# Side chains at the interface of a minibinder

The target is the sulfate ABC transporter ATP-binding subunit.

Target sequence: MSILIENVSKKFGKQIALSKINLEIPTGNLVALLGPSGSGKSTLLRMLAGFETPESGRIWLFGKNATFFPIQQRQIGFVFQDYALFPKMTIFENIGFGLKIQKKAVDAQVHELLQLTQLENLSNFYPHQLSGGQKQRVAFARALAVEPKILLLDEPFGALDVKVRKNLRIWLRNLHEKIPVTSILITHDIREAMEIADEIVLFQNGYVEQVGCPQEIYEHPATVFVQNFIGHSVVPSNTSDKQISFLPYGRK

Starting binder sequence: NEEEERSELTLLIVQFLALMFFEADDPKEKQMILDHIMDIVEEGQPKGPAKEAAEYIIELLKKKRN

In silico complex, binder last:
């Protein structure tokens, strides 16, 4: 188990950000966190990263109590919506910068990642010479270069056009199958979660509403909130198997 | 609130880059990271507590960039 979140709660003044959160993320799984703004997703991401501490509960990373570990000890890679690439560095330099700072060998690891992310012909380019989709692939390669044990993806598809986002989702799923780094994807887009994630966690008001694989969430929403959030009220669960009864409140 | 989400994302990126700053030994690398942080804050235009935290981090790093 790569990540165990054990009874984690957090308040900011009187505002409840997270209440008694319990989650298990298996090694090599990609888990999507879904929910409306202010639901607690970003607070949980910051706690996993080490930028926030819980008021109660524990965070376990790879069997170690990491609740108060500084981020340097957590072996986390980040991918952000706005890329955060260094504009005065080449693509090669951007990808290898973390390794250079750690005083590790750069060349072989960066060349391997350029091949895996399909950027090998762009290594000497600068970020401004790349498309949004290409810059996002650089951001993924940079995050992977330091060989993180956990990858945190904060709305990584950003304001890309529909076709580019779809191609990136396919690309990310294929990359994850080749390099199954335990990953957490924060997204507001149910389509991204359904296409990429091994498991989906739906948040509301600092609580976990439901956890399940994409098919389970789609076919068996646990609450009216989940049903409304994914917008699938037109596909009742009784179309795919022989349920004796249909839930009277959320399915009609 | 989109403004709150943008402010929190900006701060998260600043915090991440600040950790890279402290990990770096080379003053030129420290300065490149600090310049990037300042550009991100100017672009992100964080508000409220996120703005205050980002500005505090920038001032701290300016003192430590030797």
């Amino acid at each position: 188990m790569s990540i165990l979140i054990e009874n984690v709660s957090k308040k900011f003044g009187k505002q409840i950000a997270l209440s008694k959160i319990n989650l298990e993320i298996p090694t090599g799984n990609l888990v999507a966190l879904l929910g409306p703004s202010g639901s607690g997703k970003s607070t949980l991401l910051r706690m996993l990263a080490g930028f926030e501490t819980p008021e109660s509960g524990r965070i376990w990373l790879f069997g170690k109590n990491a609740t108060f570990f500084p981020i340097q000890q957590r072996q986390i890679g980040f991918v952000f919506q706005d890329y955060a690439l260094f504009p005065k560095m080449t693509i090669f330099e951007n990808i290898g910068f973390g390794l250079k700072i750690q005083k590790k060998a750069v060349d072989a690891q960066v060349h391997e990642l350029l091949q895996l992310t399909q950027l090998e012909n762009l290594s000497n380019f600068y970020p401004h010479q790349l498309s949004g989709g290409q810059k996002q692939r650089v951001a993924f390669a940079r995050a992977l270069a330091v060989e993180p044990k956990i990858l945190l993806l904060d709305e990584p598809f950003g304001a890309l056009d529909v076709k580019v986002r779809k191609n990136l989702r396919i690309w990310l799923r294929n990359l994850h199958e080749k390099i199954p780094v335990t990953s957490i994807l924060i997204t507001h887009d149910i389509r991204e979660a359904m296409e990429i994630a091994d498991e989906i966690v739906l948040f509301q008001n600092g609580y976990v509403e439901q956890v399940g694989c994409p098919q389970e969430i789609y076919e068996h929403p646990a609450t009216v909130f989940v049903q409304n959030f994914i917008g699938h009220s037109v596909v009742p669960s009784n179309t795919s198997d022989k349920q004796i009864s249909f839930l009277p409140y959320g399915r009609k | 609130n989109e403004e709150e989400e943008r402010s929190e994302l900006t701060l998260l990126i600043v915090q991440f880059l600040a950790l890279m700053f402290f990990e770096a030994d080379d003053p030129k690398e420290k300065q490149m990271i600090l310049d990037h942080i300042m550009d991100i804050v100017e672009e992100g235009q964080p508000k409220g507590p996120a703005k205050e935290a980002a500005e505090y981090i920038i001032e701290l790093l300016k003192k430590k960039r030797n």

All structures and binding changes here come from a computer model assessing predicted interfaces; none is measured.

## Helix 1 and the neighboring helix 2

The starting binder is the first template, the best design so far. Its E5 hydrogen-bonds to target S37, E8 forms a salt bridge with target R46, and E23 rests against target I101 and Q102. True or false: with E5D, E8D and E23Q, predicted binding stays about equal?

True, and the template stays. D5 keeps the hydrogen bond, D8 trades the salt bridge for a backbone hydrogen bond to target R46, and Q23 grazes target Q72 and I101. These conservative swaps seem tolerable together.

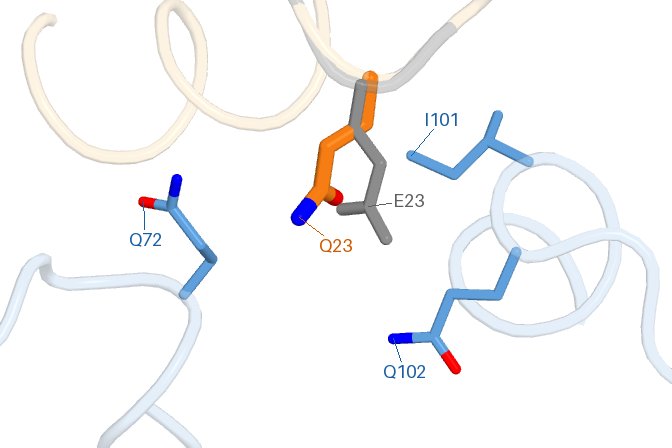
E23Q is shown with the old side chain in gray, the new one in orange, and target Q72, I101 and Q102 in blue. Each close-up shows one of several predicted models, with close polar atoms joined by dashes; the discussion ignores those that don't recur across predictions.

Binder N1 has no stable contact, E8 pairs with target R46, and H36 lies against target F86 while hydrogen-bonding to the backbone of target A84 and L85. Would you estimate that N1D, E8S and H36M together strengthen, weaken or preserve binding?

They weaken it, by the model's estimate, and are dropped. The binder cannot be placed reliably. Methionine cannot reproduce histidine's hydrogen bonds, a plausible cost, but the effects of the three swaps cannot be separated.

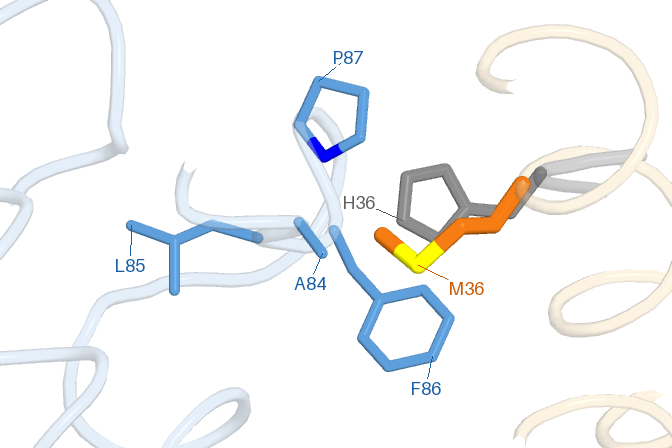
H36M is shown beside target A84, L85, F86 and P87.

Binder E23 sits against target I101 and Q102. Does E23Y send predicted binding up, send it down, or leave it flat?

Down sharply, so E23 stays. No dependable bound structure emerges. Since glutamine was tolerated here alongside other swaps, the trouble may be the bulky ring more than the lost charge.

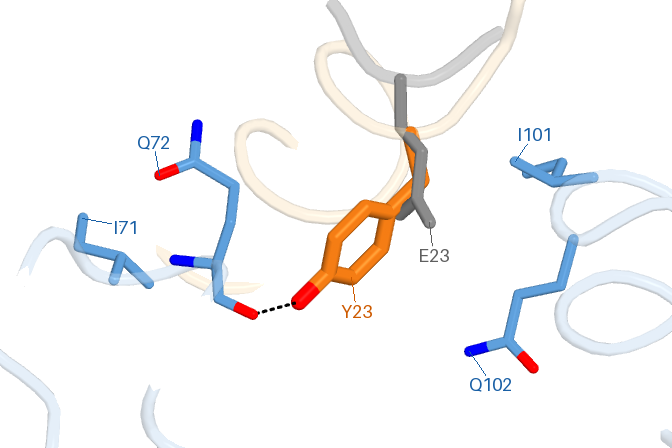
E23Y is shown with target I71, Q72, I101 and Q102.

Binder L19, on helix 1, contacts target F51 and I71. Would ordering L19A be expected to give you a better binder?

Yes, a far better one by prediction, and this design becomes the template. A19 settles against target Q72, while binder L12 gains contact with target F78 and binder E8 gains a backbone hydrogen bond to target R46. Leucine may have been propping the helix away from a surface that alanine lets it approach.

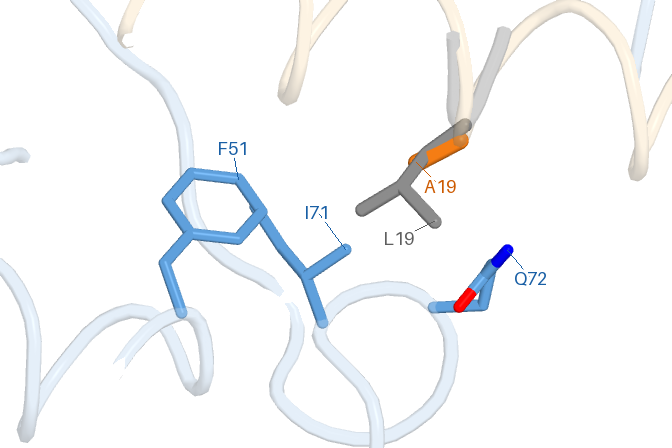
L19A is shown among target F51, I71 and Q72.

Binder L17 leans on target F86. Following L17F, how does the design compare with the template?

It is predicted to bind far better, and F17 joins A19 in the template. The new ring keeps target F86 and also reaches target A84. A broad aromatic side chain probably covers this nonpolar part of the target loop more fully than leucine does.

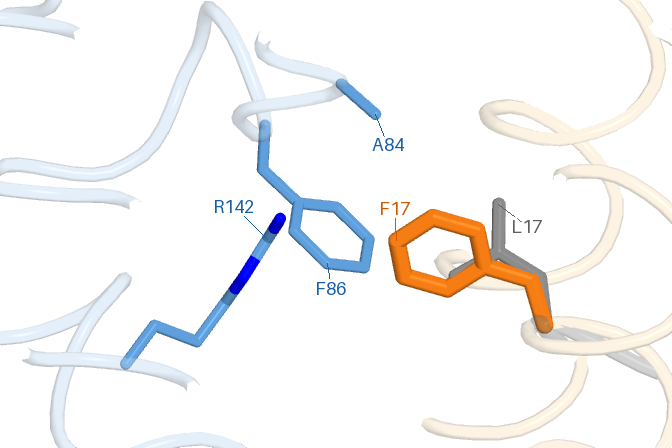
L17F is shown with target A84, F86 and R142.

## The polar rim and helix 2

Binder L9, early in helix 1, now touches target Q81. True or false: the L9H design and the template are predicted to bind about equally?

True, so L9 stays. H9 hydrogen-bonds to target D154 in place of the Q81 contact. The new bond may only repay the lost packing and the cost of removing water from polar groups.

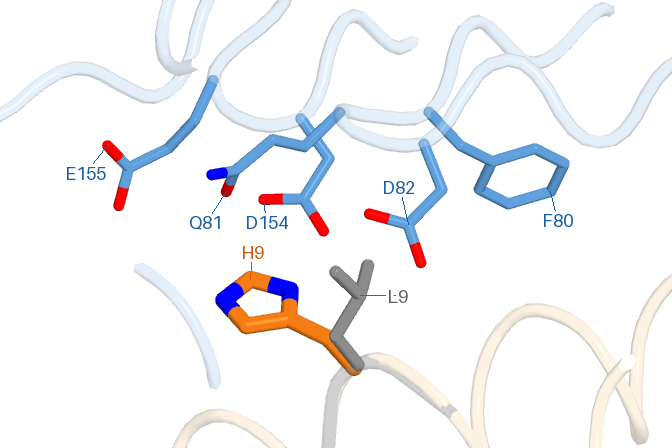
L9H is shown near target F80, Q81, D82 and D154.

While binder L9 touches target Q81, on helix 2 E29 meets target F97 and I101, and M32 only brushes target F86 and M89. What is your best estimate: do L9R, E29D and M32I strengthen, weaken or preserve binding?

They strengthen it, as computed, and all three enter the template. R9 still lies against target Q81, D29 keeps its packing and adds a salt bridge with target K100, and I32 sits against target F86. Binder L12 also reaches target D154. Charge pairing and firmer nonpolar contact could both help, but no single swap can take the credit.

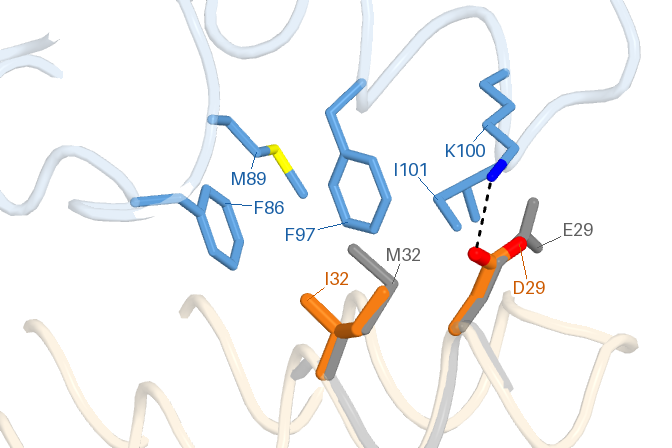
E29D and M32I are shown with target F86, M89, F97, K100 and I101.

Binder D25, in the loop between helices 1 and 2, lies against target K103 and forms a salt bridge with it. Up, down or flat: what does D25E do to modelled binding?

Flat, and D25 remains. E25 makes the same contacts, suggesting that the flexible lysine accommodates either length of acid.

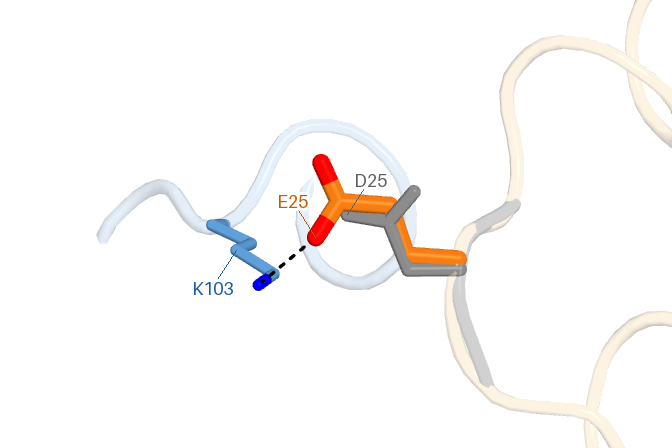
D25E is shown next to target K103.

## The early turns of helix 1

Binder Q15 hydrogen-bonds to target R46 and rests on target F51. If you ordered Q15M, should you expect a better binder?

No, the prediction is for an equivalent one, and the template is unchanged. M15 keeps the F51 contact without the hydrogen bond. Either that bond contributes little or methionine's nonpolar surface makes up for it.

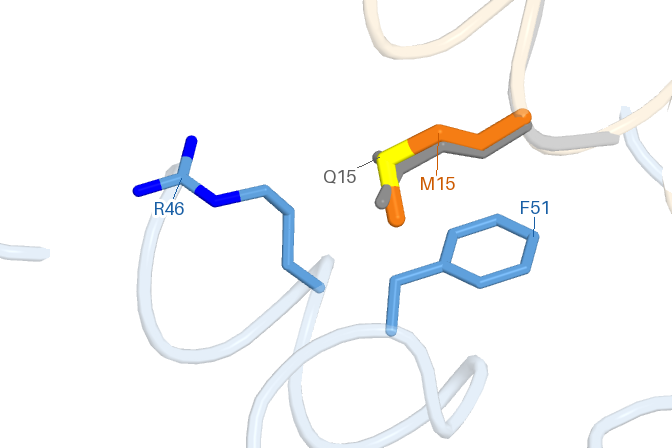
Q15M is shown with target R46 and F51.

Binder E5 hydrogen-bonds to target S37. After E5Q, how does predicted binding compare with the template's?

It is comparable, and E5 stays. Q5 preserves the bond, so a negative charge seems unnecessary here. Farther along, a backbone hydrogen bond that the template now makes from A19 to target Q72 disappears without evident cost.

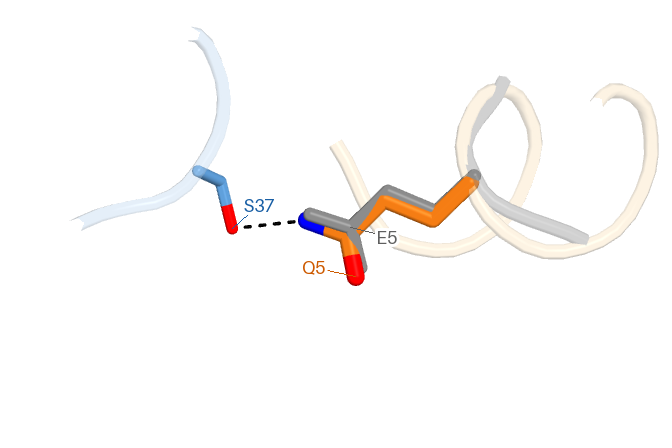
E5Q is shown beside target S37.

Binder N1 and L60, the latter on helix 3, make no lasting target contact, whereas Q15 engages target R46 and F51. True or false: a design with N1S, Q15R and L60E roughly matches the template in computed binding?

True, and none is carried forward. S1 and E60 likewise find no stable partner. R15 stays against target F51 and hydrogen-bonds to its backbone instead of to R46, while binder A19 loses its bond to target Q72. The polar gains and losses may balance.

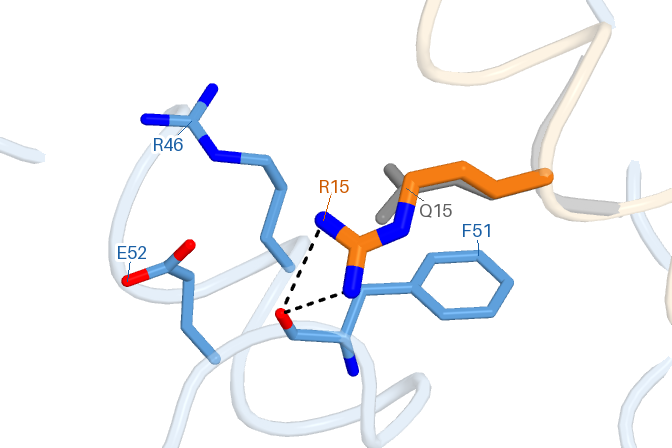
Q15R is shown with target R46, F51 and E52.

Take Q15R alone, again replacing the glutamine that contacts target R46 and F51. Do you estimate stronger, weaker or preserved binding?

Preserved, by this estimate, so Q15 remains. R15 makes the same contacts with target F51, and binder A19 again loses its bond. This suggests that the two accompanying swaps were not masking an effect of arginine.

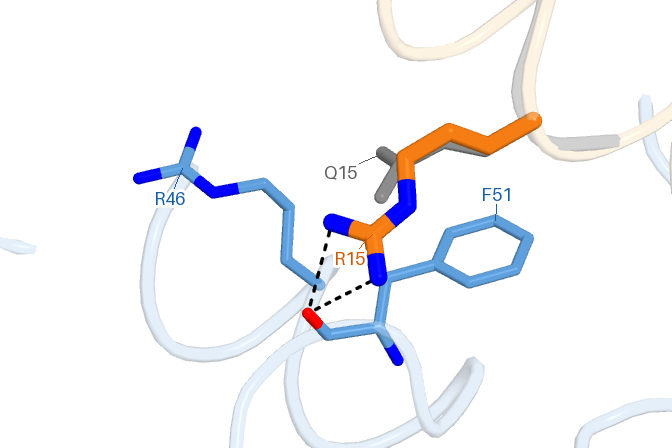
Q15R is shown beside target R46 and F51.

## The far end of helix 1

In the present template, E23 contacts target I101. Is predicted binding up, down or flat with E23Q alone?

Flat, and the swap is set aside. Q23 shifts to target Q72, which loses its hydrogen bond with binder A19. Given the earlier tyrosine design, size or shape probably matters more than charge here.

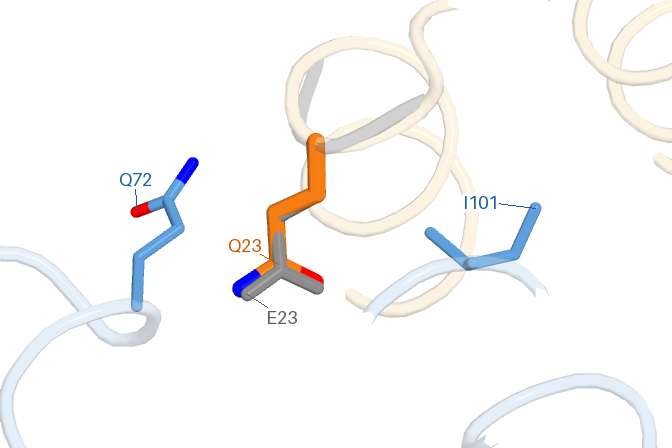
E23Q is shown with target Q72 and I101.

Binder F22 only skims target Q72. Would an order for F22A bring you a better binder, according to the model?

No, an equivalent one is predicted, and F22 stays. A22 touches target Q72 just as lightly, and binder A19's hydrogen bond is lost. The ring apparently adds little to the interface.

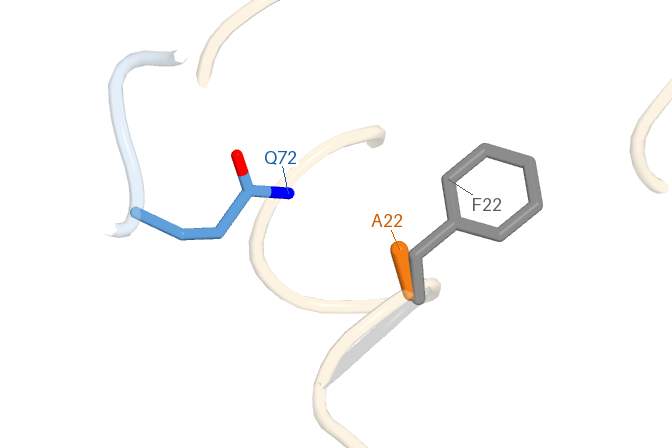
F22A is shown near target Q72.

## The nonpolar center

Binder I13 contacts target F80 and D82, F16 lies on target F78 and F80, and F17 covers target A84 and F86. Following I13N, F16W and F17Y, how does the design compare with the template?

It is predicted to bind worse and is not kept. N13 still meets target F80 and hydrogen-bonds to target D82, W16 additionally reaches target I71, and Y17 adds hydrogen bonds to target R142 and the backbone of target A84. Binder A19 loses its bond to target Q72. The added contacts do not explain the decline. Burying polar groups or fitting in tryptophan may be costly, though no swap is isolated.

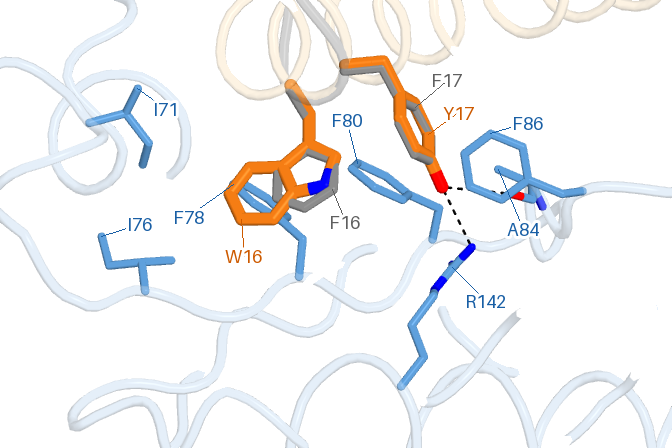
F16W and F17Y are shown with target I71, F78, F80, A84, F86 and R142.

Binder L12 nestles among target F51, F78, F80 and D154, and F22 grazes target Q72. Binder D29 touches target F97 and I101 and pairs with target K100. True or false: L12I, F22I and D29E leave modelled binding about the same?

True, and the template stands. I12 contacts target R46 and F78, I22 still grazes target Q72, and E29 keeps its packing but loses the salt bridge. Binder Q15 and A19 lose their hydrogen bonds, and H36 loses contact with target L85. The contacts do not explain why so little changes, but the result cautions against treating the K100 bridge as essential.

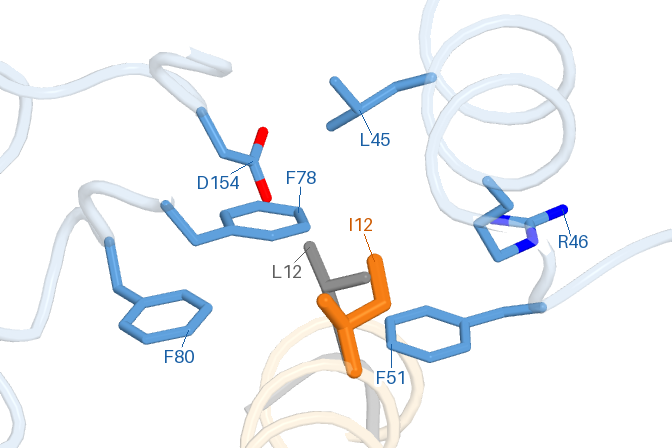
L12I is shown among target R46, F51, F78, F80 and D154.

## The whole interface

The best design carries L9R, L17F, L19A, E29D and M32I. It is predicted to bind far better than the start, with a confidently modelled interface.

Final sequence: NEEEERSERTLLIVQFFAAMFFEADDPKDKQIILDHIMDIVEEGQPKGPAKEAAEYIIELLKKKRN

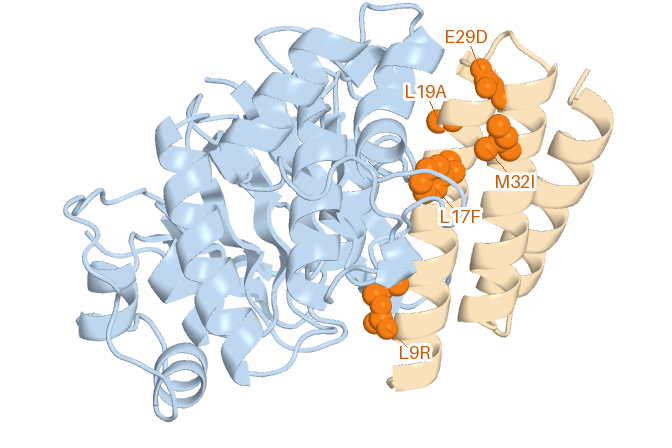
The final complex is shown with the target in pale blue, the binder in pale orange, and side chains that differ from the start as orange spheres.

The predictions favor a nonpolar face on helix 1, with binder L12, I13 and F16 over the target patch around F78 and F80, and M20 against target F97 and I101. The clearest preferences are a small alanine at binder position 19 and a phenylalanine at 17, against target A84 and F86. Binder R9, D29 and I32 are favored as a group. Keeping binder H36 against the backbone of that same target loop looks prudent, although it was only changed alongside other residues.

Binder positions 5, 15, 22 and 25 accept the alternatives tried without predicted gain, and position 23 takes glutamate or glutamine. The predictions argue against tyrosine at 23, leucine at 19, and the combined move to more polar or bulkier side chains at 13, 16 and 17, even when it adds hydrogen bonds.